# Design review: a minibinder for a universal stress family protein

The surface under review, on a universal stress family protein from Pseudomonadota, comprised the target's C-terminal strand, the loop leading into it, and neighbouring helices and loops. A 64-residue minibinder covered it mainly with its first helix and fourth strand.

Target sequence: MENPVILVSTDGSELSEKAIVTAAKLAKNLNTCVLGITVVKAKGSETAARTLDDVKDACQRVGVPCEVSEVVGTSIPDAILKVAQERDVRFIVMASRGLGTLGSLFIGSSTQQVLAKADRPVLVVR

Starting binder sequence: MDLNLRKAIKFLNDVGFIKKIEDILKIERLSEETFKFETKDGRVATADAGRKPPYVIELLNLND

Predicted structure:
């Protein structure tokens, strides 16, 4: 894929499904494609394959091209950031959880770490 | 226009959340660098313009 892609990370949860659908819809609006990844300790699990099939299915339903990949890593945020640096990624889409305290929104720890370190836009989906 | 507000609006356009400024119904400043936007079709986003590049923290009302 030669054009900037939209990167989405998924762990197979319902919340990450919302992130996948959002990424696909934005990719269609921007005439680009989705790069879907799941971070694993080792490649080849059936669970990882099913998780990535969810990305392919969502992108097919929306009508956008997609590529999926298992990414080996022990740190989910570092793996996501590494992919964003190695590929031509326009922006990152991630799921979030719940409202936080102190008048601010609570965002999960992996998402917070990506937000702290990313050199490109990050969309957080609820 | 405030530089941070302009960055936040550009960011929403760059990621395809809006196509034109007229898509925005309401803007609320949450801090010097963070803004909440509501679109005419009822979608909600918070954008943080305090870093480079700017970040969108949250999208709401994305379901049916």

All structures and binding outcomes here were computed, and none came from an assay. Each candidate carried one or more swaps and was compared with the incumbent, the best design up to that point.

## The first helix and the paired strands

As a variant of the incumbent, F11W was predicted to be a weaker binder. Phe11, in the binder's first helix, had rested against target Pro121. With tryptophan there, the complex could not be modelled reliably, so a poor fit for the larger ring was only an inference.

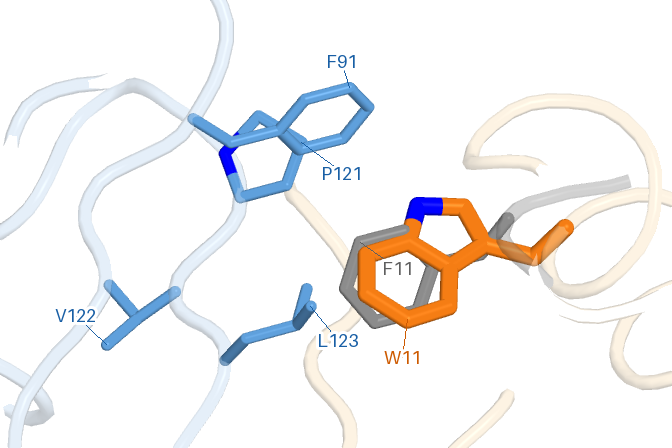
F11W is shown near target Phe91, Pro121 and Leu123, with the old side chain gray, the new one orange and target residues blue. Here and below, any dashes link polar atoms that lie close in one sampled model; only those that persist from model to model count as bonds in the text.

For I57D, predicted affinity was lower than the incumbent's. Ile57, on the binder's fourth strand, had only grazed target Ile107 and Val124, yet the aspartate candidate had no dependable pose. A charge beside those nonpolar groups may have been costly, and aspartate is also a poor strand former.

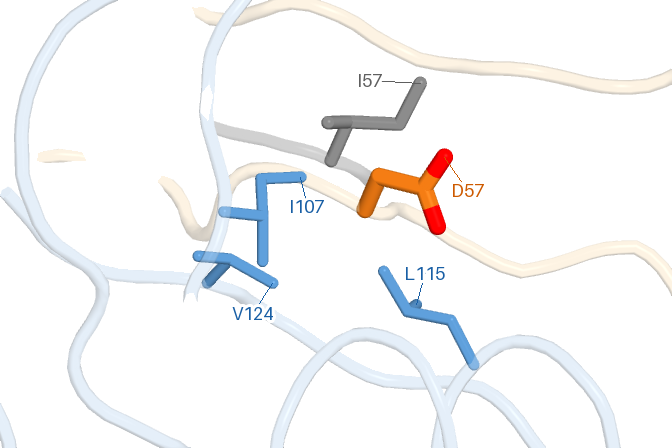
I57D is laid onto the earlier design's pose beside target Ile107, Leu115 and Val124.

V15T appeared, in the modelling, to render the binder less potent. Val15 of the first helix had packed against target Phe91 and Leu123, and no convincing complex emerged with threonine. The two side chains are similar in size, which suggested that the hydroxyl was unwelcome on this hydrophobic patch.

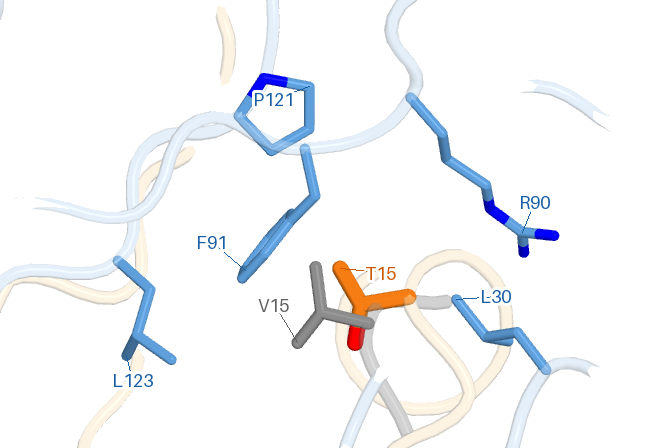
V15T is shown with target Leu30, Phe91 and Leu123.

V56W was computed to be a probable wash and was not kept. Binder Val56 had joined the two strands through backbone hydrogen bonding with target Val122, while its side chain met Leu123. Tryptophan instead packed against Val122, perhaps compensating for the contacts it gave up.

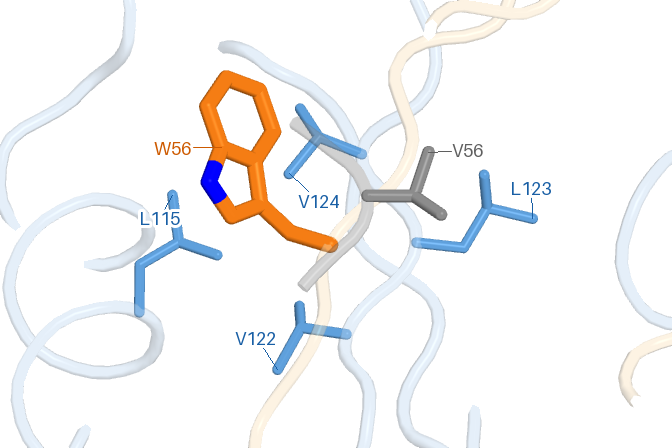
V56W is shown beside target Val122, Leu123 and Val124.

## The loop before the fourth strand

P53A rendered the binder less potent in the prediction. Binder Pro53 had lain against target Arg120 and Pro121, whereas the alanine candidate could not be placed with confidence. Proline offers both a packing surface and a constrained backbone, and either could have mattered.

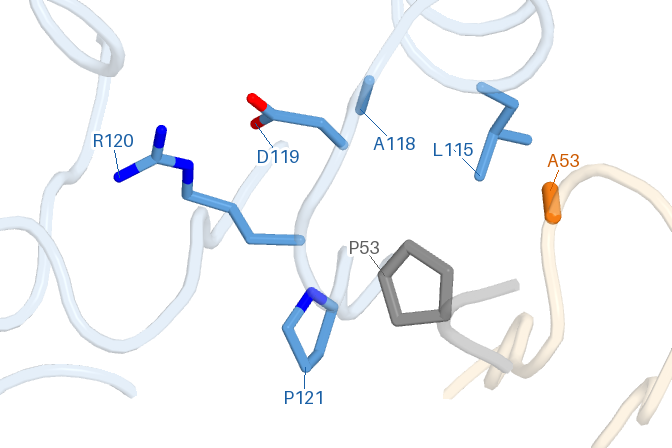
P53A is overlaid on the earlier design's pose near target Asp119, Arg120 and Pro121.

## The target's C-terminus and the adjoining hydrophobic patch

L60Y was predicted to bind more strongly than the incumbent and took its place. On the binder's fourth strand, Leu60 had scarcely reached target Arg126, while tyrosine packed against it. An aromatic ring offers a broad face to arginine's flat guanidinium group and aliphatic stem, a plausible source of the gain.

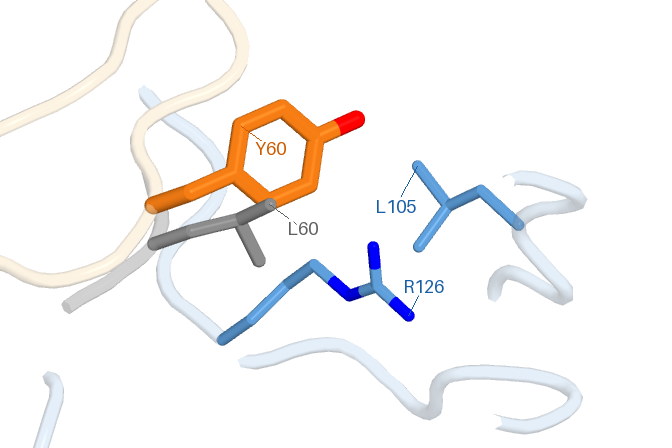
L60Y is shown with target Leu105 and Arg126.

The computed affinity of L59A was lower than that of the new incumbent. Binder Leu59 had packed against target Leu123 and made backbone hydrogen bonds with Val124 and Arg126. Alanine only brushed target Val124, Val125 and Arg126, and binder Val15 also lost its contact with Leu123. The leucine side chain therefore seemed to help seat both strand and helix.

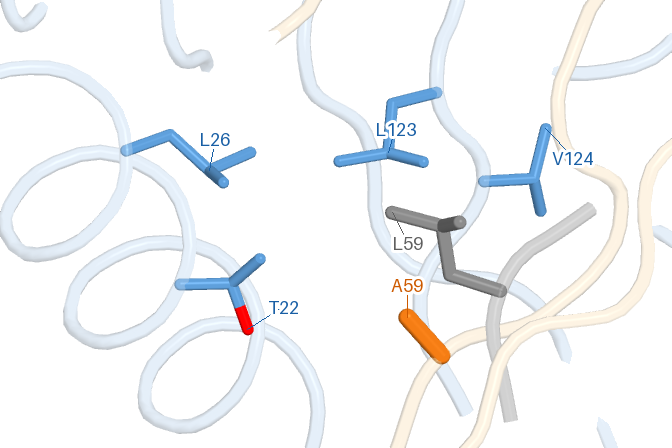
L59A is shown among target Thr22, Leu26, Leu123 and Val124.

E58D with Y60N was modelled as a probable large impairment. In the incumbent, binder Glu58 lightly touched target Val124 and Tyr60 lay against Arg126, but the candidate gave no trustworthy pose. Loss of the aromatic ring or two poorer strand formers could have been responsible, and the swaps were not tested separately.

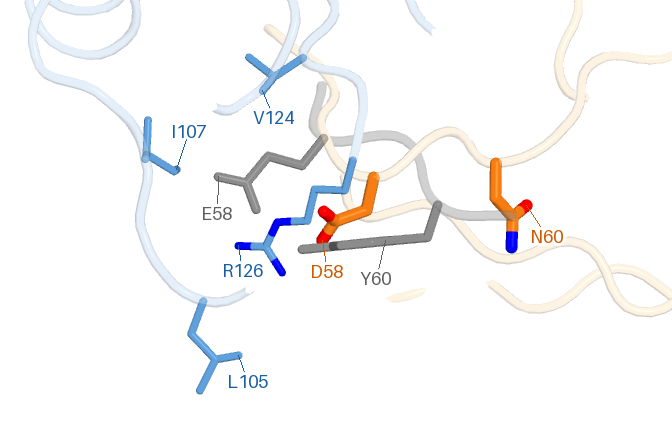
E58D and Y60N are shown near target Ile107, Val124 and Arg126.

Together, V15A and L62A rendered the binder far less potent in the prediction, and its placement became uncertain. Binder Val15 had covered target Phe91 and Leu123, while Leu62, in the binder's tail, had no consistent target contact. Alanine was plausibly too small for the hydrophobic patch, although an effect of L62A could not be excluded.

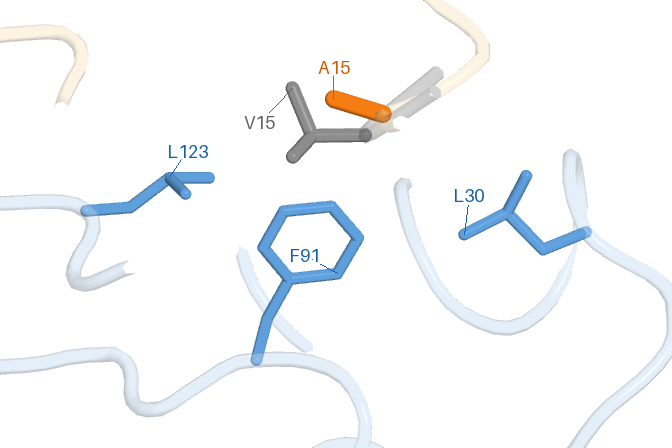
V15A is shown with target Leu30, Phe91 and Leu123.

The candidate combining F17R and L59R was expected to be a far weaker binder than the incumbent. Binder Phe17, in a loop, had skimmed target Leu26, and Leu59 had supplied both strand pairing and packing on target Leu123. No reliable complex was obtained. Two long, charged side chains probably suited these nonpolar surroundings poorly, but neither could be blamed alone.

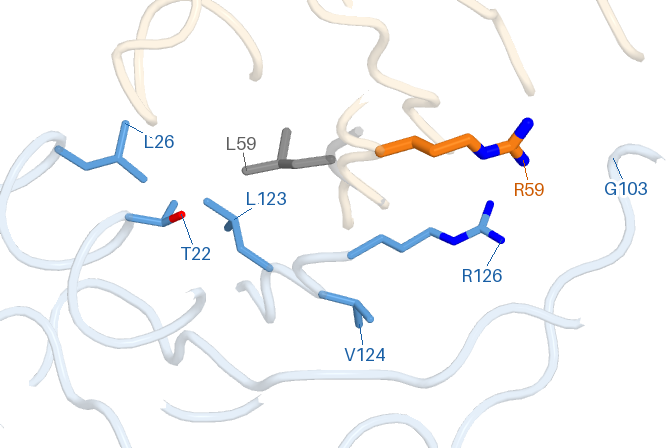
L59R is laid onto the earlier design's pose among target Thr22, Leu26, Leu123 and Val124.

For N13I with F17L, predicted affinity was far higher, and both swaps were carried forward. In the binder's first helix, Asn13 had made no lasting contact, whereas isoleucine just reached target Leu30. Binder Leu17 packed against target Leu26, which phenylalanine had only skimmed.

A closer hydrophobic fit to the target helix was a reasonable inference, with the credit belonging to the pair. The contacts did not fully explain the size of the gain: binder Leu59 lost its packing on target Leu123, and binder Arg43 came near the like-charged target Lys25.

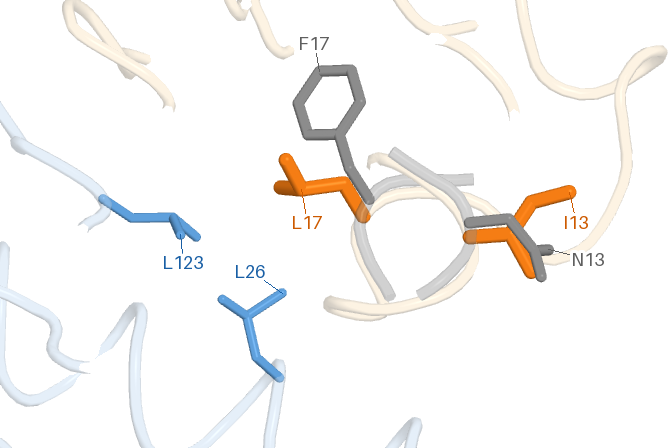
F17L and N13I are shown with target Leu26 and Leu123.

## Around target Pro121 and Leu123

P53A, tried on this incumbent, appeared to make modelled binding far weaker. Binder Pro53 had contacted target Asp119, Arg120 and Pro121, and alanine no longer reached Pro121. Binder Pro54 gained backbone hydrogen bonding with target Val122, but Tyr60 lost its packing on Arg126. The proline at position 53 may thus have helped position the whole strand that followed it.

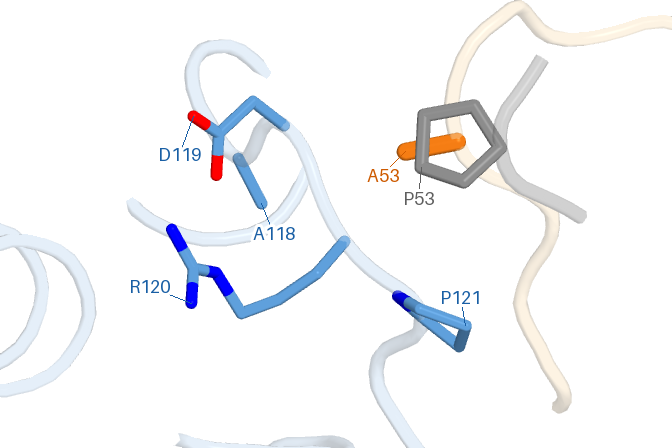
P53A is shown beside target Asp119, Arg120 and Pro121.

V15L was a probable large impairment to predicted binding. In the binder's helix, leucine kept valine's contact with target Phe91 but lost the one with Leu123. Taken with the threonine and alanine candidates, this suggested that the site needed valine's compact, branched shape as well as its nonpolar character.

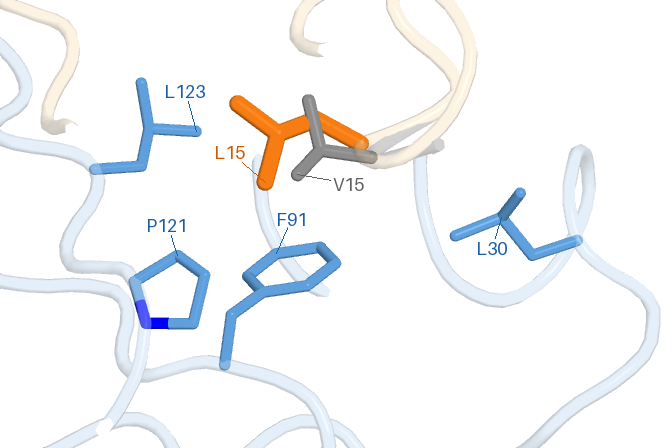
V15L is shown among target Leu30, Phe91, Pro121 and Leu123.

## The flanking target helices

R43W rendered the binder more potent in the prediction, and this candidate became the incumbent. Arg43, on the binder's third strand, had held a positive charge close to target Lys25. Tryptophan packed against Lys25 and Thr22, while binder Leu59 gained contact with target Thr22 and recovered Leu123. Relief of repulsion and added packing probably both contributed.

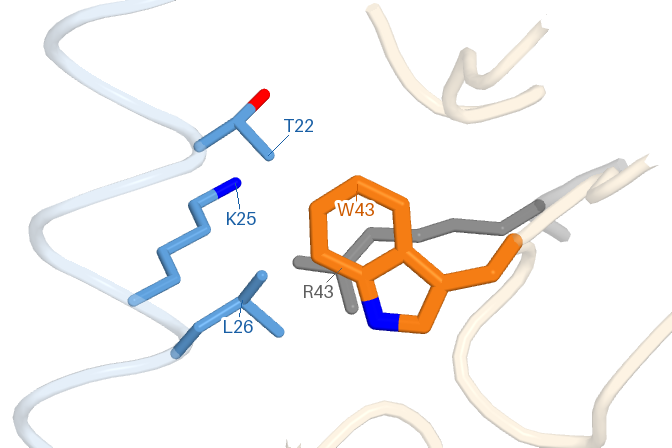
R43W is shown with target Thr22, Lys25 and Leu26.

As a variant of that incumbent, Y55T was predicted to bind about equally well and was not adopted. Tyr55, on the binder's fourth strand, had leaned on target Leu115, while threonine made only glancing contact with Leu115 and Val122. The ring apparently contributed little, or threonine's preference for strands offset its loss.

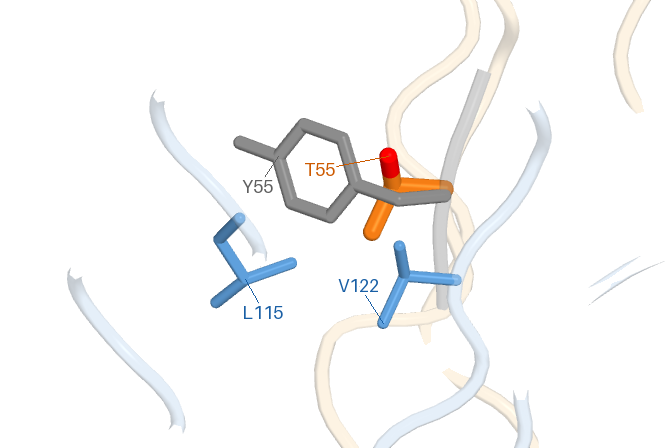
Y55T is shown beside target Leu115 and Val122.

With G16Y, computed affinity was far lower than the incumbent's. The backbone of Gly16, in the loop after the binder's first helix, had hydrogen-bonded to target Asn29. Tyrosine packed against target Asn29 and Leu30, but that bond disappeared, as did the packing of binder Leu17 on target Leu26. Glycine may have allowed a loop shape worth more than the added side-chain contact.

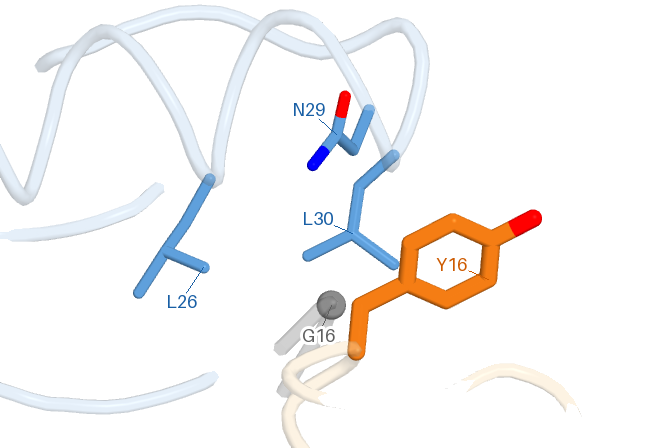
G16Y is shown near target Leu26, Asn29 and Leu30.

## The whole interface

The best design overall carried N13I, F17L, R43W and L60Y. It was predicted to bind far better than the starting design, and its interface was modelled with confidence.

Final binder sequence: MDLNLRKAIKFLIDVGLIKKIEDILKIERLSEETFKFETKDGWVATADAGRKPPYVIELYNLND

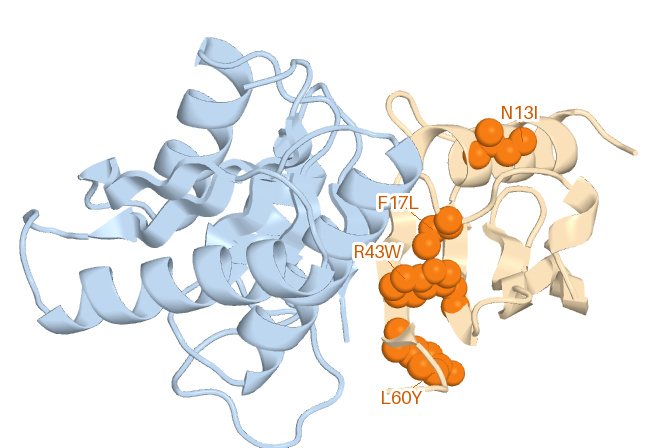
The whole final complex is shown with the target pale blue, the binder pale orange and the side chains that differ from the start as orange spheres.

The predictions favored a binder that paired with the target's C-terminal strand, here through backbone bonds from Val56 to target Val122 and Val124, and from Leu59 to target Val124 and Arg126. Nonpolar side chains surrounded that pairing: binder Phe11 on target Pro121, Val15 on Phe91 and Leu123, Ile57 on Ile107, and Leu59 on Thr22, Leu123 and Val125. The aliphatic binder residues Ile13 and Leu17 were favored as a pair, with Leu17 against target Leu26.

Beside the target's basic residues, the predictions favored aromatic rings, with binder Trp43 at Lys25 and Tyr60 at Arg126. Binder Asp64 and Glu58 formed salt bridges to those same residues, respectively, though no candidate isolated their value. In the binder's loops, Gly16 and Pro53 were worth preserving, whereas strand positions 55 and 56 each tolerated the one swap tried.

The changes to avoid, on these predictions, were charges at binder positions facing the hydrophobic surface, a positive charge next to target Lys25, extra bulk at binder positions 11 and 16, a shortened side chain at 59, and a polar or differently sized replacement for Val15.